# Shaping a Minibinder for a Tim8-like Protein

A largely helical surface that mixes oily side chains with amides and charges poses a chemical problem: a binder must cover the nonpolar parts without stranding polar groups away from water. The target here was a mitochondrial import inner membrane translocase subunit Tim8-like protein from Tenebrionidae, and the binder was a three-helix minibinder of 71 residues.

Target sequence: MSEENSVKQLQDILVAEREIAEIAEQIHEFNELCWDKCVYNVGKKLDSKTETCLTNCVNRFIDVSFLITNRFAQLLEKRINNV

Starting binder: PKKTPREVLKILESIKREFDAIDIASIISRVFNDSDDDDDDEETIRRKFNAAVVPILVSLPVSLISALSSL

Every structure and binding outcome below was computed, not measured. Each step changed the template, meaning the best binder up to that point.

## Step 1: Asn33 to Lys and Val58 to Thr

Binder Asn33, in helix 2, had no lasting target contact, while Val58, in helix 3, lay against target Ala24 and Ile27. Provided both changes were present, the binder's predicted hold tightened, and this became the template.

Lys33 also made no steady contact, and Thr58 met target Ile23 and Ala24. Elsewhere, binder Asp36 gained a salt bridge to target Lys45, and binder Asn50 settled against target His28. Neither change was tested alone, so the credit could not be divided.

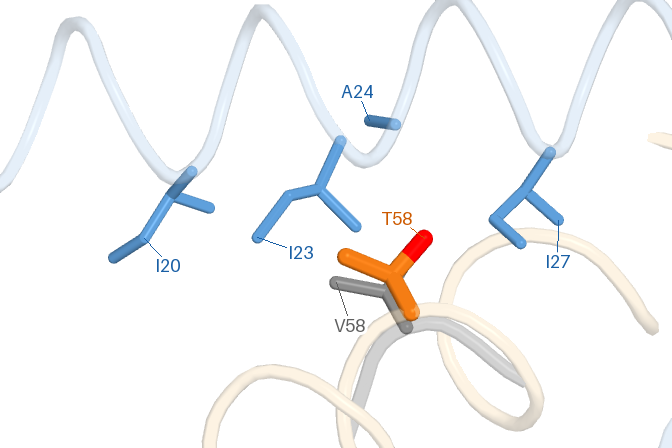
Val58 to Thr beside target Ile20, Ile23, Ala24 and Ile27, with the old side chain gray, the new one orange and target residues blue. Only one of the repeated predictions is pictured each time, with dashes for its possible hydrogen bonds; the text counts only contacts that most of the models share.

## Step 2: Leu57 to Arg

Binder Leu57, in helix 3, sat among target Ile27, Phe30, Val58, Phe61 and Ile62. With arginine in place, the binder underperformed the template in the prediction.

Arg57 reached only target Asn31, and salt bridges elsewhere broke. The nonpolar cluster probably could not accommodate a charge.

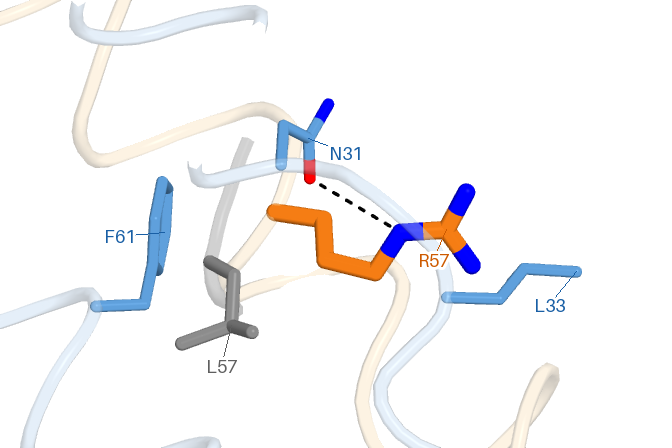
Leu57 to Arg near target Asn31, Leu33 and Phe61, with the old binder laid onto the new pose.

## Step 3: Arg46 to Ile and Phe49 to Tyr

In binder helix 3, Arg46 formed salt bridges with target Glu32 and Asp36 and leaned on target Trp35. Phe49 touched target Asn31, Trp35, Leu54 and Val58. Compared with the template, the variant showed a large loss of predicted affinity.

Ile46 kept only Trp35, while Tyr49 hydrogen-bonded to Asn31 but left Val58. Removing the charge pairs, adding a hydroxyl near oily residues, or both could have been responsible.

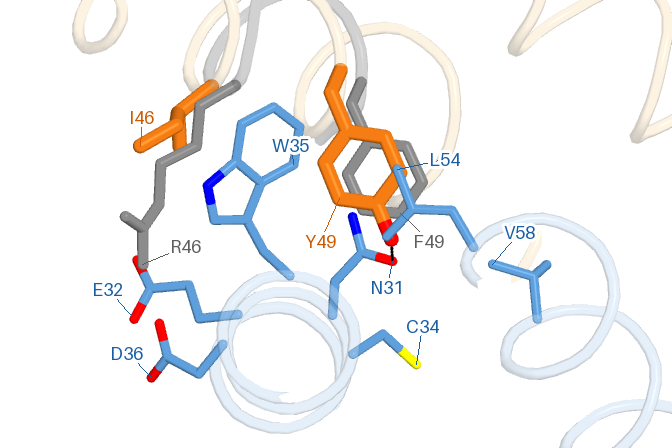
Arg46 to Ile and Phe49 to Tyr among target Asn31, Glu32, Trp35, Asp36, Leu54 and Val58.

## Step 4: Pro1 to Asn

Binder Pro1, in the terminal loop, made no steady target contact. With asparagine there, the modelled grip held about level, and the template stayed.

Asn1 was equally detached, which probably explained the indifference.

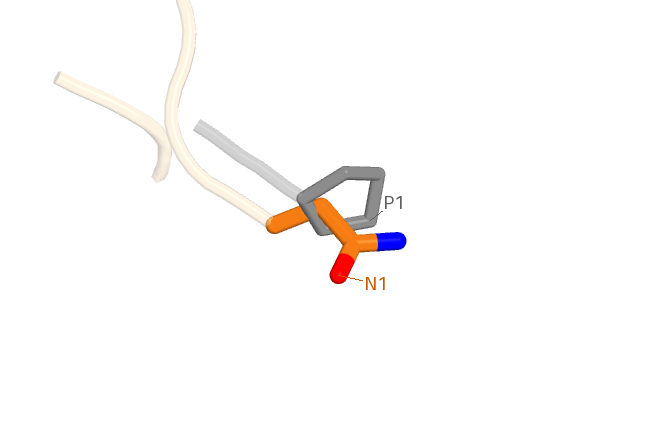
Pro1 to Asn, with no target residue close enough to draw.

## Step 5: Ile28 to Asn

Binder Ile28, in helix 2, rested on target Glu51, Leu54 and Thr55. With asparagine in place, the binder was predicted to fall far below the template.

The complex could not be modelled reliably, so no new contacts could be read. An amide was presumably a poor cover for the leucine and its neighbors' carbon atoms.

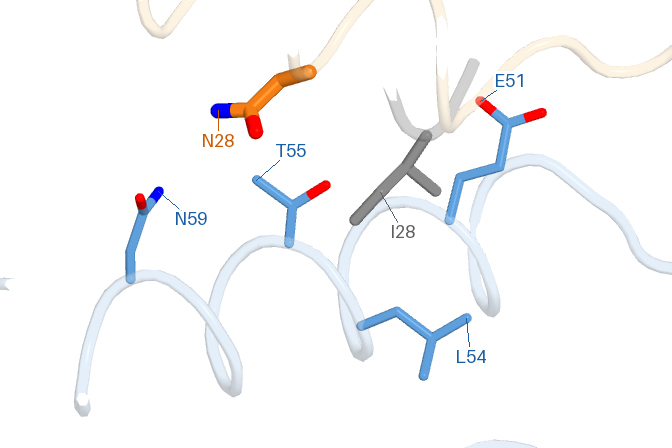
Ile28 to Asn, laid onto the earlier pose, near target Glu51, Leu54, Thr55 and Asn59.

## Step 6: Ile24 to Leu

Binder Ile24, in helix 2, touched target Thr55, Val58, Asn59 and Ile62. Relative to the template, the leucine variant lost computed affinity.

Leu24 retained only Ile62, and binder Ile28 slipped off target Glu51 and Leu54. Because the two side chains are isomers, the position of the branch likely mattered.

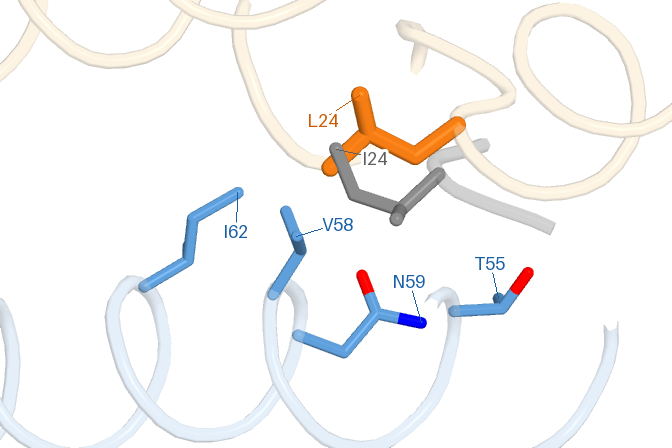
Ile24 to Leu beside target Thr55, Val58, Asn59 and Ile62.

## Step 7: Asn50 to Leu and Leu64 to Thr

In binder helix 3, Asn50 hydrogen-bonded to target His28, Asn31 and Glu32, and Leu64 touched target Thr69. With both changes present, the predicted hold loosened greatly.

Leu50 merely lay against Asn31, while Thr64 kept Thr69. The lost hydrogen bonds offered a plausible explanation, although neither change was isolated.

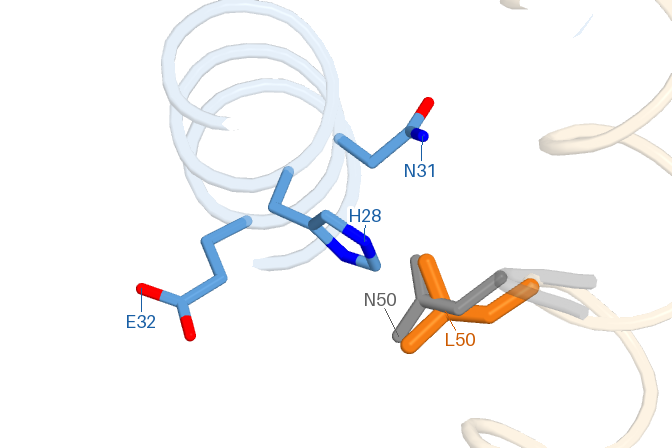
Asn50 to Leu beside target His28, Asn31 and Glu32.

## Step 8: Arg6 to Met and Ile28 to Lys

Binder Arg6, in helix 1, touched target Ile80, and binder Ile28 covered target Glu51, Leu54 and Thr55. With these changes in place, the binder trailed the template badly in the prediction.

No trustworthy arrangement emerged. The resemblance to step 5 suggested that position 28 disfavored polar side chains, though Met6 may have contributed.

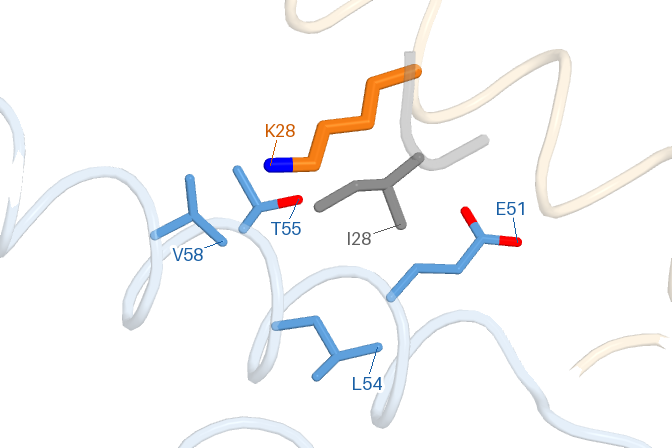
Ile28 to Lys, laid onto the earlier pose, near target Glu51, Leu54, Thr55 and Val58.

## Step 9: Leu9 to Asn

Binder Leu9, in helix 1, lay against target Ala73 and Glu77. Against the template, the variant showed essentially no change in predicted affinity and was not kept.

Asn9 lost touch with the target, while binder Leu68 picked up target Ala73. The original contact apparently contributed little or was compensated.

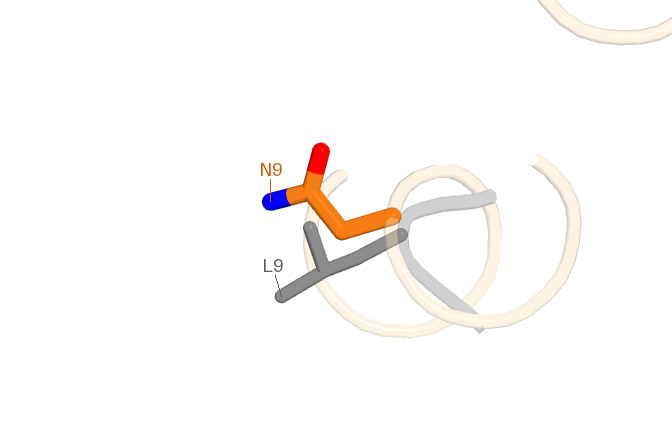
Leu9 to Asn, with the old binder laid onto the new pose and no target residue close enough to draw.

## Step 10: Leu9 to Trp and Glu42 to Trp

Binder Leu9 touched target Ala73 and Glu77, and binder Glu42, in helix 3, touched target Trp35. With both tryptophans present, the computed hold stayed about the same, as did the template.

Trp9 met target Asn70, Ala73 and Gln74 and hydrogen-bonded to Glu77. Trp42 spread over target Trp35, Val39, Val42 and Lys44, adding backbone hydrogen bonds. Losses elsewhere, including the salt bridge to target Lys45, may have offset these additions.

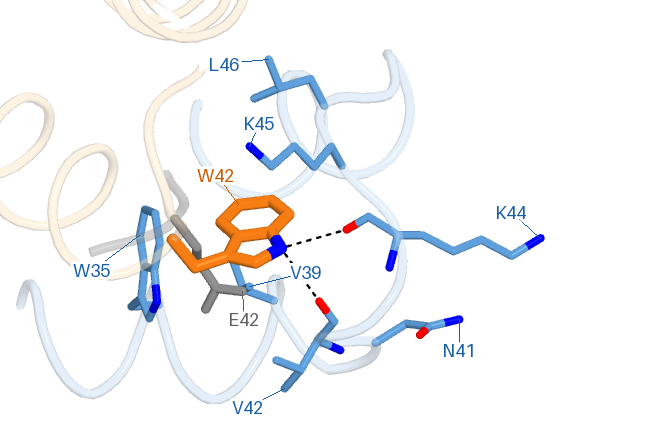
Glu42 to Trp near target Trp35, Val39, Val42 and Lys44.

## Step 11: Val54 to Asn

Binder Val54, in helix 3, touched target Ile27, His28 and Asn31. With asparagine in place, the binder was predicted to underperform the template.

Asn54 hydrogen-bonded to target Asn31, but binder Asn50 lost its own bond to that residue. The new amide seemed to trade one polar partnership for another while giving up nonpolar contact.

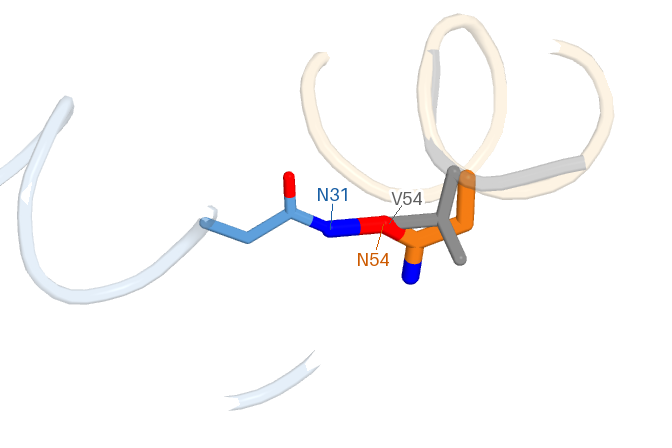
Val54 to Asn beside target Asn31, with the old binder laid onto the new pose.

## Step 12: Val8 to Thr and Ile45 to Leu

Binder Val8, in helix 1, touched target Leu76, and binder Ile45, in helix 3, touched target Trp35 and Leu46. Compared with the template, the variant showed lower predicted affinity.

Thr8 made no steady contact, Leu45 kept only Trp35, and the salt bridge to target Lys45 disappeared. Each change gave up a leucine partner, so either could have been costly.

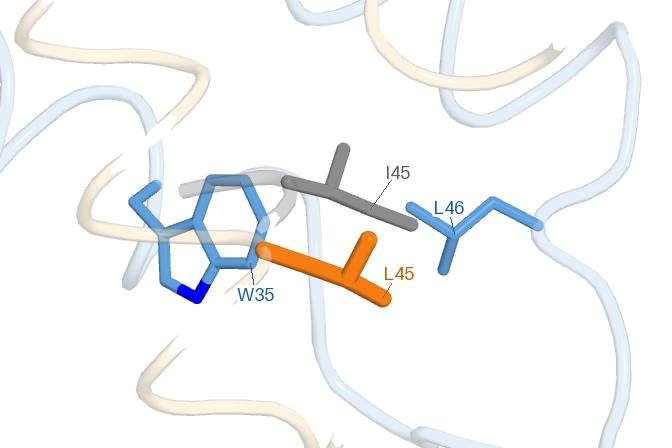
Ile45 to Leu beside target Trp35 and Leu46.

## Step 13: Pro61 to Gln

Binder Pro61, within helix 3, touched target Ile23. Provided glutamine was present, the predicted hold tightened, and this became the template.

Gln61 kept Ile23, reached target Phe61 and hydrogen-bonded to target Ser65, while binder Ile65 also met Ile23. Glutamine's carbon stem and amide tip probably suited this mixed patch. Removing proline, which lacks a backbone NH, may also have steadied the helix.

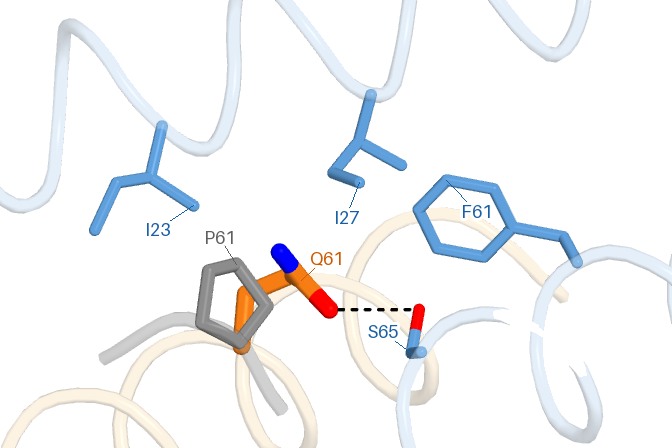
Pro61 to Gln among target Ile23, Ile27, Phe61 and Ser65.

## Step 14: Phe49 to Leu

Binder Phe49 touched target Asn31, Trp35, Leu54 and Val58. With leucine in place, the binder roughly matched the new template in the prediction and did not replace it.

Leu49 kept Trp35 and Leu54, suggesting that nonpolar cover there mattered more than an aromatic ring.

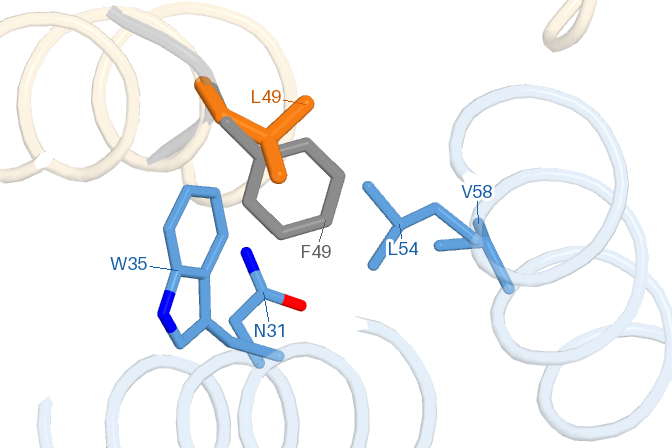
Phe49 to Leu near target Asn31, Trp35, Leu54 and Val58.

## Step 15: Phe19 to Tyr and Leu64 to Gln

Binder Phe19, in helix 1, rested on target Phe66, and binder Leu64 touched target Ser65, Phe66 and Thr69. Relative to the template, predicted affinity was about unchanged, and the pair was not kept.

Tyr19 only grazed Phe66, while Gln64 retained its neighbors and hydrogen-bonded to Ser65. The effects may have been small or may have cancelled.

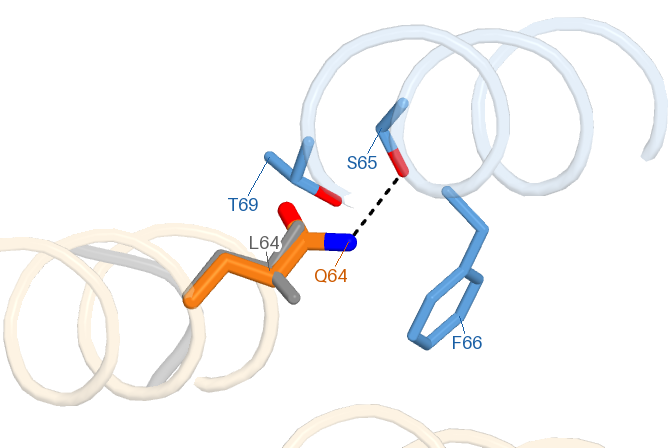
Leu64 to Gln beside target Ser65, Phe66 and Thr69.

## Step 16: Phe32 to Glu

Binder Phe32, in helix 2, covered target Leu46, Thr50, Glu51 and Leu54. With glutamate present, the modelled hold loosened.

Glu32 touched target Lys45 and Leu46 and hydrogen-bonded to the Leu46 backbone, but sat close to target Glu51. Charge repulsion and lost nonpolar cover likely outweighed the new bond.

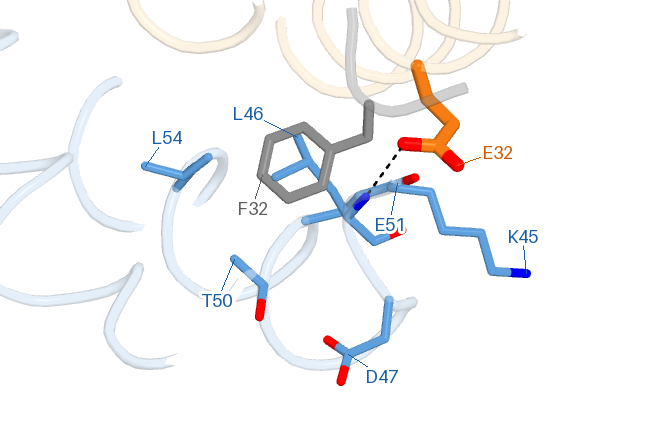
Phe32 to Glu near target Lys45, Leu46, Thr50, Glu51 and Leu54.

## What the target wanted from a binder

The best design came from step 13 and carried Asn33 to Lys, Val58 to Thr and Pro61 to Gln. Its interface was modelled with confidence, and it was predicted to outperform the starting binder.

Final binder: PKKTPREVLKILESIKREFDAIDIASIISRVFKDSDDDDDDEETIRRKFNAAVVPILTSLQVSLISALSSL

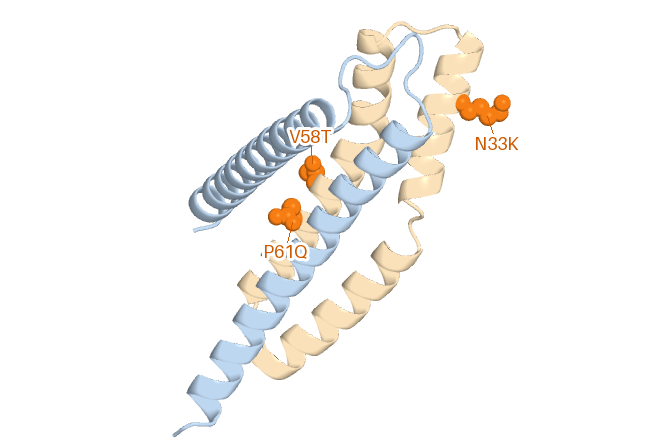
The final complex, with the target pale blue, the binder pale orange and side chains differing from the start as orange spheres.

The predictions favored a nonpolar core from binder helices 2 and 3: isoleucine at 24 and 28, phenylalanine at 32, valine at 54 and leucine at 57. Position 49 accepted phenylalanine or leucine against target Trp35 and Leu54.

Around that core, they favored polar groups with suitable partners, most clearly binder Gln61 at target Ser65. Paired changes also suggested keeping binder Arg46 and Asn50 near target Glu32, and binder Ile45 against target Leu46. Binder positions 1 and 9 were permissive.

They disfavored amides or charges in the core, an acid beside target Glu51, and even a shifted branch at binder position 24. Extra contacts or hydrogen bonds did not by themselves ensure better predicted binding.